Mutations in a minibinder against the FtsQ POTRA domain

The target is the POTRA domain of the cell division protein FtsQ from Mycobacterium tuberculosis. The site combines helix, loop and strand residues, with nonpolar side chains lying among polar and charged ones.

Target sequence: MSAREIVIIGIGAVSREEVLDAARVRPATPLLQIDTQQVADRVATIRRVASARVQRQYPSALRITIVER

The starting design, a helical minibinder of 88 residues: SEAIMQRQDKIVNKGAKGFRRIRAAGLGAVARIRLNIKTARKILKQLVKLLKKNRKKLSKDDREYSRAEISYARKLLKYLKKQLKAVQ

The binder's first helix lies along target residues L32 to T36 and reaches R56, while its third helix meets target M1, L32, R56, Y58 and P59. Every structure and every effect on binding described here is computed by prediction rather than measured. Each trial mutates the best design so far and is compared with it.

1. In the first helix, binder E2 forms a salt bridge with target R53, while binder N13 rests against target D35 and hydrogen bonds to T36 and R56. Is E2Y with N13T a favourable change? No, it is predicted to be strongly unfavourable. The variant cannot be placed reliably on the target. Losing those polar contacts may be the cause, but this trial cannot separate the mutations.

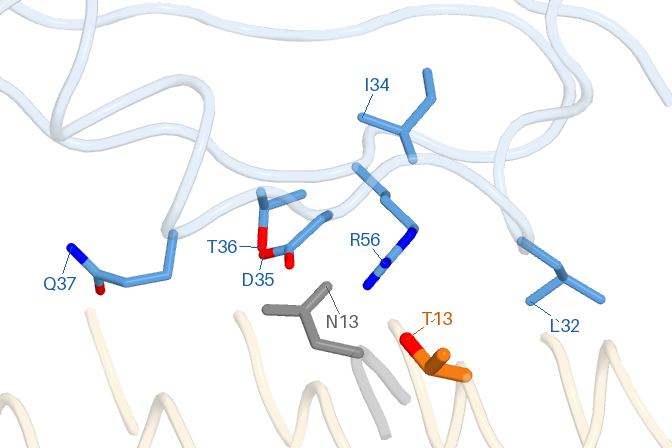
N13T is shown near target D35, T36 and R56, with the old side chain gray, the new one orange and target residues blue. In every panel, a dashed line is a polar contact in that particular model; only those that persist from model to model count as bonds in the text.

2. Binder E69, in the third helix, lies against target Y58 and hydrogen bonds to it. Should the E69F variant bind worse than the best design so far? Yes, it is predicted to bind far worse. No dependable complex emerges, perhaps because phenylalanine adds bulk and cannot accept the hydrogen bond.

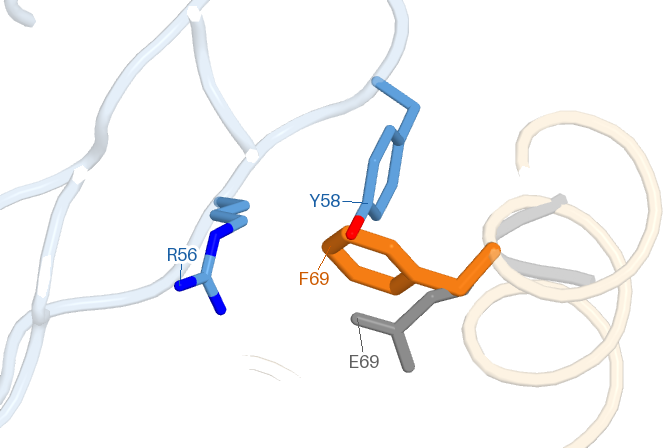
E69F, overlaid on the earlier design's pose, is shown with target R56 and Y58.

3. Binder R20, in the first helix, only grazes target Q33 and D35. Is R20Q expected to keep, gain or lose binding? It is expected to gain a great deal, and is carried forward. The glutamine hydrogen bonds to target Q38, and binder K17 now rests against target D35, although binder R23 comes near the like charge of target R26. A shorter, neutral amide probably suits this polar patch better than arginine.

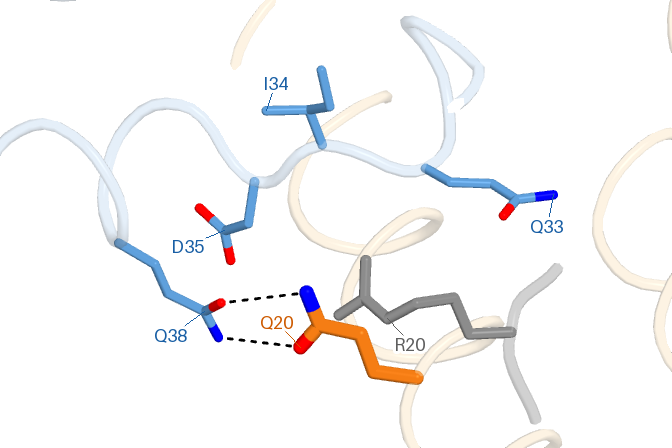
R20Q is shown with target Q33, D35 and Q38.

4. Binder V12, in the first helix, sits against target L32 and R56. Would V12I help or hurt the interaction? Neither, really: predicted binding is about the same, and valine stays. Isoleucine touches the same residues, while binder K17 loses its packing against target D35. The extra methyl group seems to add little.

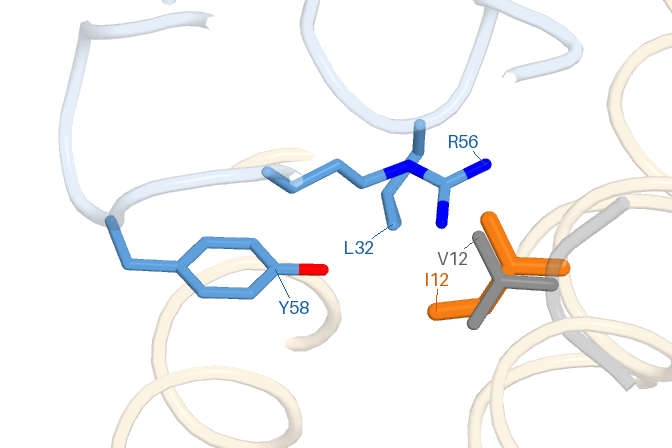
V12I is shown with target L32, R56 and Y58.

5. Binder K17, in the first helix, leans on target D35 and forms a salt bridge with it. Does K17R improve binding, or is it a liability? It improves predicted binding, and is kept alongside R20Q. Arginine retains the salt bridge without the packing, and binder Q20 shifts its hydrogen bond from target Q38 to the backbone of Q33. The broad guanidinium group may pair better with the carboxylate.

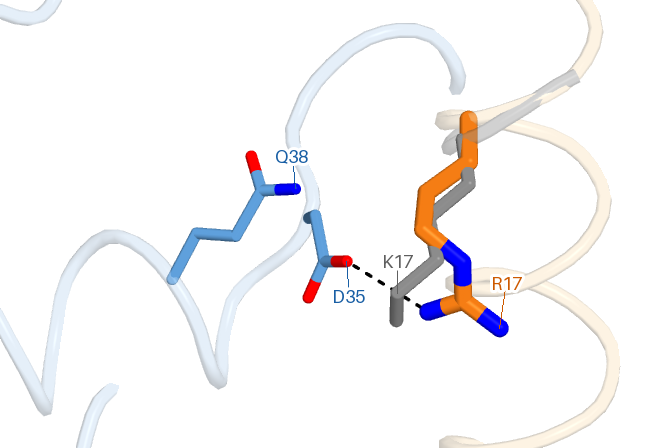
K17R is shown with target D35 and Q38.

6. Binder E69 still touches and hydrogen bonds to target Y58. Is complex formation favoured or disfavoured by E69H? It is predicted to be strongly disfavoured. Histidine touches target Y58 without the hydrogen bond. Binder A68 gains contact with that tyrosine, but binder Y72 parts from target P59 and binder L76 from target L32. The glutamate's bond may help position the third helix.

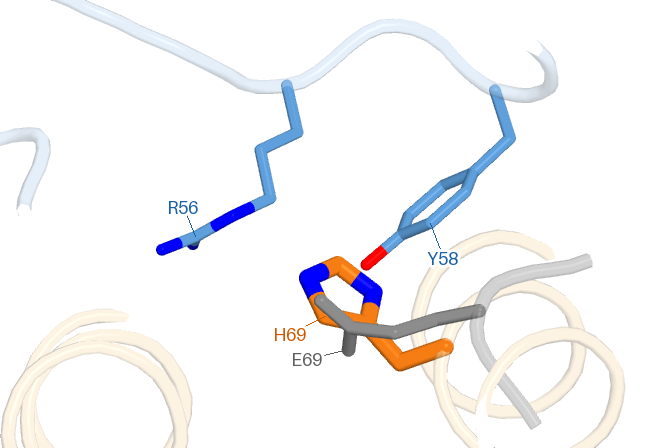
E69H is shown with target R56 and Y58.

7. Binder Y72, in the third helix, nestles among target L31, L32, Y58 and P59 and hydrogen bonds to the backbone of M1 and L31. Is Y72R a favourable change? No, the prediction is strongly unfavourable. Arginine touches target L31 and L32 and bonds to the backbone of Q57, but the tyrosine's other contacts vanish, and binder Y65 and E69 lose hold of target Y58. The aromatic ring probably fills this nonpolar patch as a flexible, charged chain cannot.

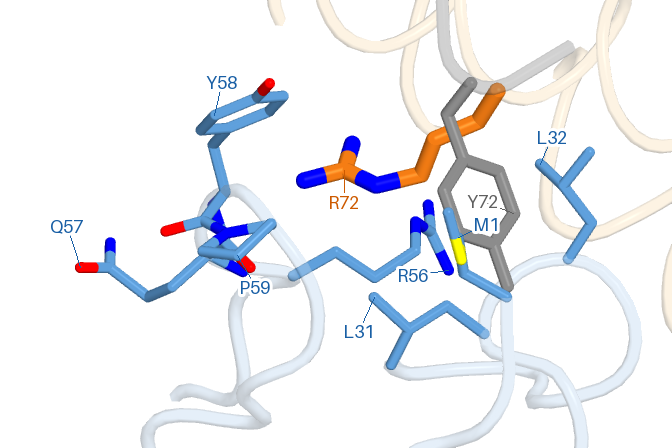
Y72R is shown with target M1, L31, L32, Q57, Y58 and P59.

8. Binder A16, in the first helix, lies against target Q33, I34 and D35. Should the A16K variant bind worse than the best design so far? Yes, much worse, by prediction. It has no convincing bound arrangement, probably because lysine is too long for such a close approach.

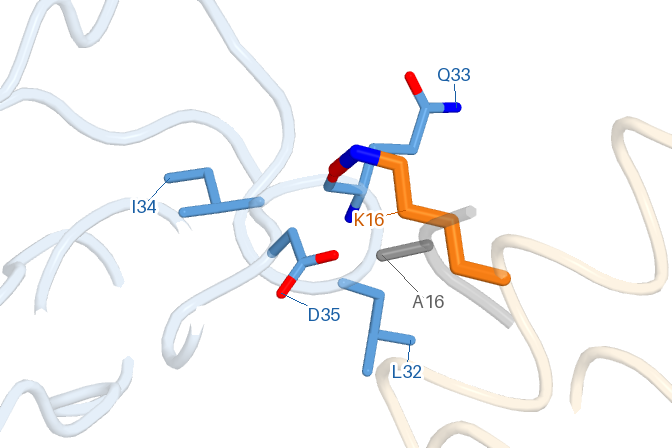
A16K is shown with target L32, Q33, I34 and D35.

9. Binder V12 at this stage contacts target R56, and binder Y79, in the third helix, contacts target M1. Is V12I with Y79K expected to keep, gain or lose binding? It is expected to keep about the same binding, and neither mutation is adopted. Isoleucine reaches target L32 as well as R56, lysine only brushes target M1, and binder D9 gains a salt bridge with target R56. These changes may be minor, or may cancel.

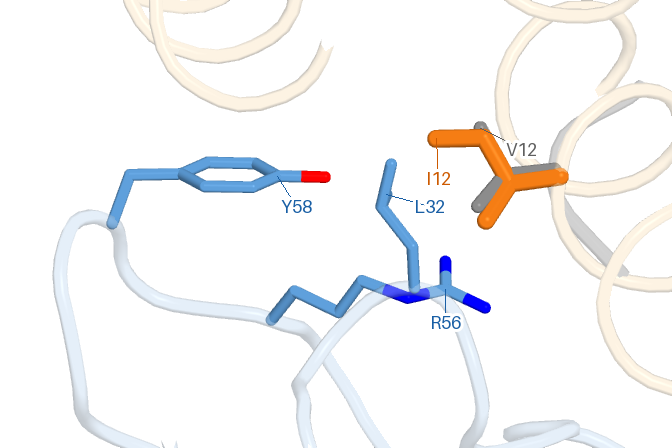
V12I is shown with target L32, R56 and Y58.

10. Binder N13 rests on target D35 and hydrogen bonds to R56 and to the side chain and backbone of T36. Would N13Y help or hurt the interaction? It would hurt badly, according to the prediction. No reliable placement is found, which suggests that a large ring cannot stand in for the compact amide.

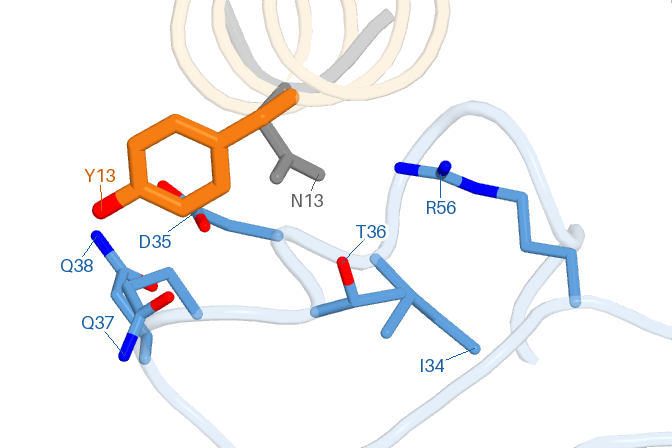
N13Y, overlaid on the earlier design's pose, is shown with target D35, T36 and R56.

11. The methyl group of binder A16 meets target Q33, I34 and D35. Does A16S improve binding, or is it a liability? Neither; it is predicted to be about neutral, and alanine stays. Serine still touches target Q33 and D35, and hydrogen bonds to R56 and the backbone of L32 and I34. Unlike lysine it appears to fit, though its bonds may only repay the cost of removing its hydroxyl from water.

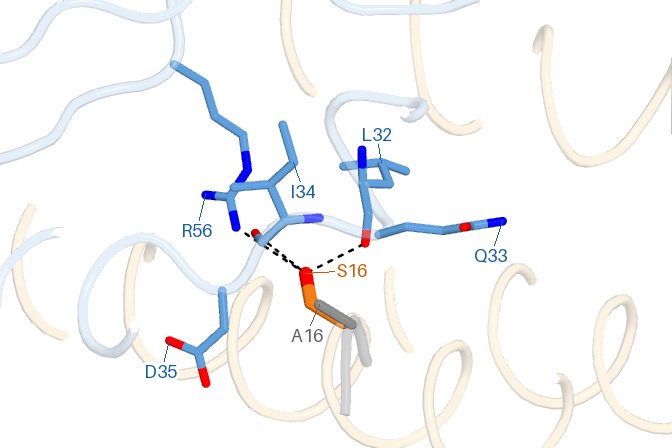
A16S is shown with target L32, Q33, I34, D35 and R56.

12. Binder N13 links target T36 and R56 through hydrogen bonds, beside D35. Is complex formation favoured or disfavoured by N13K? It is computed to be heavily disfavoured. The binder finds no trustworthy position. Although target D35 offers an opposite charge, lysine is longer than asparagine and cannot accept hydrogen bonds, so it probably breaks the network.

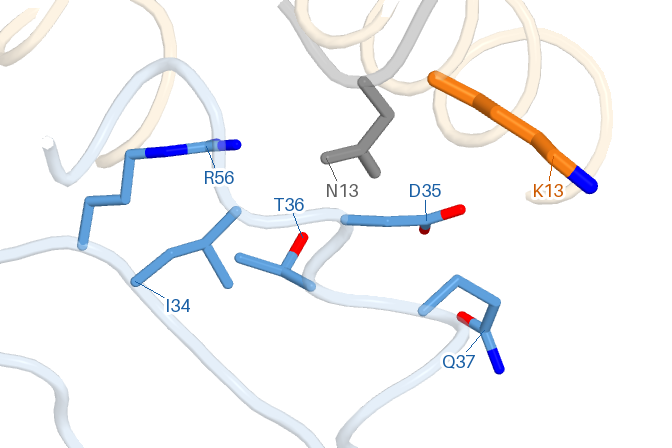
N13K is shown with target D35, T36 and R56.

13. In the third helix, binder E69 bonds to target Y58, and binder L76 touches target M1 and L32. Is E69I with L76F a favourable change? No, it is predicted to be unfavourable. Isoleucine touches target Y58 without a hydrogen bond, phenylalanine meets target P30, L32 and Q33, and binder Q20 switches back to target Q38. The missing bond to target Y58 fits the other losses at position 69, though the share due to L76F is unknown.

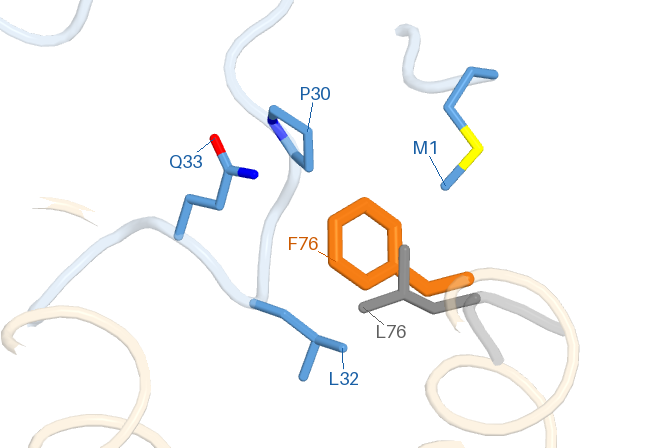
L76F is shown with target M1, P30, L32 and Q33.

14. Binder R23, in the first helix, hydrogen bonds to target Q33 near R26, while binder Y72 fills the patch around target L32 and Y58. Should R23K with Y72K bind worse than the best design so far? Yes, predicted binding is far worse. Binder K23 loses the bond but remains near the like charge. Binder K72 touches target L32 and bonds to the backbone of P59, and binder F19 leaves target L32. New contacts from binder D9 and A68 to target R56 and Y58 apparently cannot compensate. Losing the ring is a likely cause, as with Y72R, but R23K may contribute.

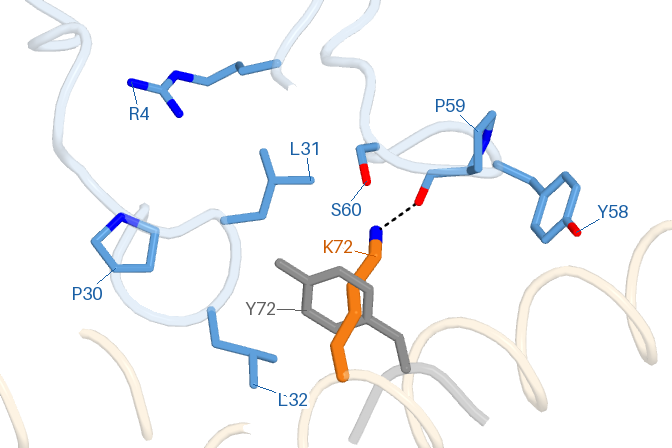
Y72K is shown with target L31, L32, Y58 and P59.

15. Binder N13 bonds to target T36 and R56, and binder R17 pairs with target D35. Is N13H with R17K expected to keep, gain or lose binding? It is expected to lose a great deal. No well-defined complex results. R17K undoes an earlier gain, and histidine probably mimics the amide poorly, but their effects are not separated.

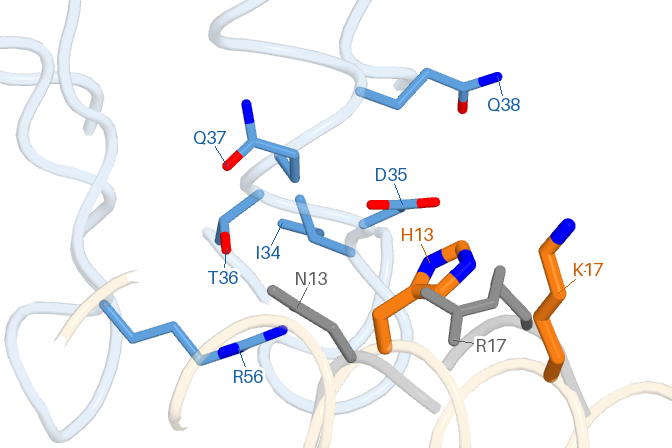
N13H and R17K are shown with target D35, T36, Q38 and R56.

16. Binder L51, in the second helix, and L80, in the third, make no consistent contact with the target. Would L51Y with L80Y help or hurt the interaction? The pair is predicted to help, and both are carried forward. Binder Y80 hydrogen bonds to target Q33, while Y51 still has no regular partner on the target. Binder D9 pairs with target R56, binder A68 meets target Y58, and binder Q20 moves from the target Q33 backbone to Q38. The reach of the Y80 hydroxyl is a plausible reason, but neither mutation is tested alone.

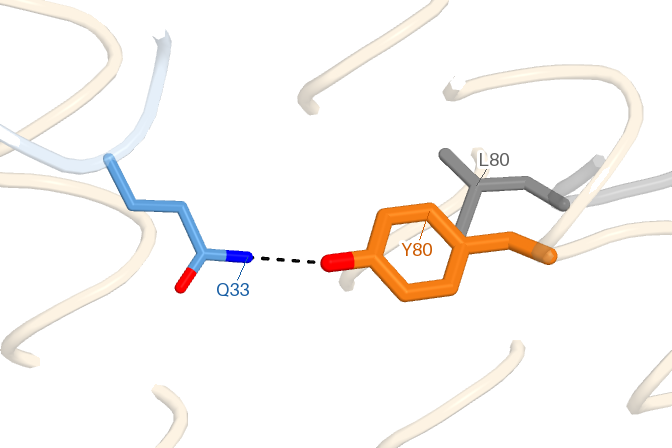
L80Y is shown with target Q33.

17. Binder N13 holds target T36 and R56, and binder Y72 contacts target M1, P30, L31, L32, Y58 and P59. Does N13R with Y72I improve binding, or is it a liability? It is a large predicted liability. Arginine merely skims target D35, T36, Q37 and R56. Isoleucine keeps much of the packing but loses target P30, L31 and the backbone hydrogen bonds. Binder F19 and R23 also lose their packing against target L32 and R26, respectively. Lost hydrogen bonds at either mutated position could explain the drop.

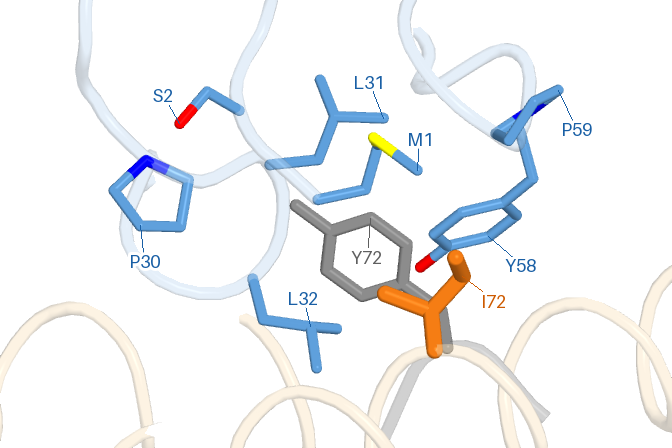
Y72I is shown with target M1, P30, L31, L32, Y58 and P59.

The best design overall carries K17R, R20Q, L51Y and L80Y, and is predicted to bind far better than the start: SEAIMQRQDKIVNKGARGFQRIRAAGLGAVARIRLNIKTARKILKQLVKLYKKNRKKLSKDDREYSRAEISYARKLLKYYKKQLKAVQ

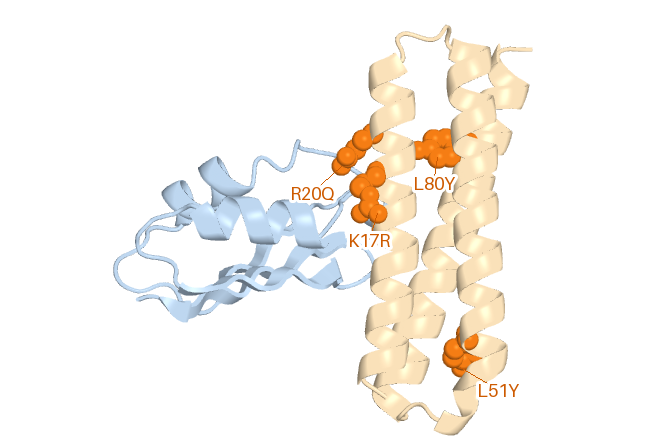
The whole final complex is shown with the target pale blue, the binder pale orange and the side chains that differ from the start as orange spheres.

The predictions favour a binder whose first helix matches the target's polar groups closely. They favour asparagine at binder position 13 for target T36 and R56, a small residue such as alanine or serine at 16, arginine over lysine at 17 for target D35, and glutamine over arginine at 20 near target Q33 and Q38. Valine and isoleucine serve about equally at 12.

On the third helix, they favour glutamate at 69 to hydrogen bond with target Y58, and tyrosine at 72 to fill the patch around target L31, L32, Y58 and P59. Tyrosine at 80, reaching target Q33, is favoured in combination with tyrosine at 51. They argue against bulky or positively charged replacements at 13, a long side chain at 16, giving up the hydrogen bond at 69, and trading the ring at 72 for a flexible, charged chain.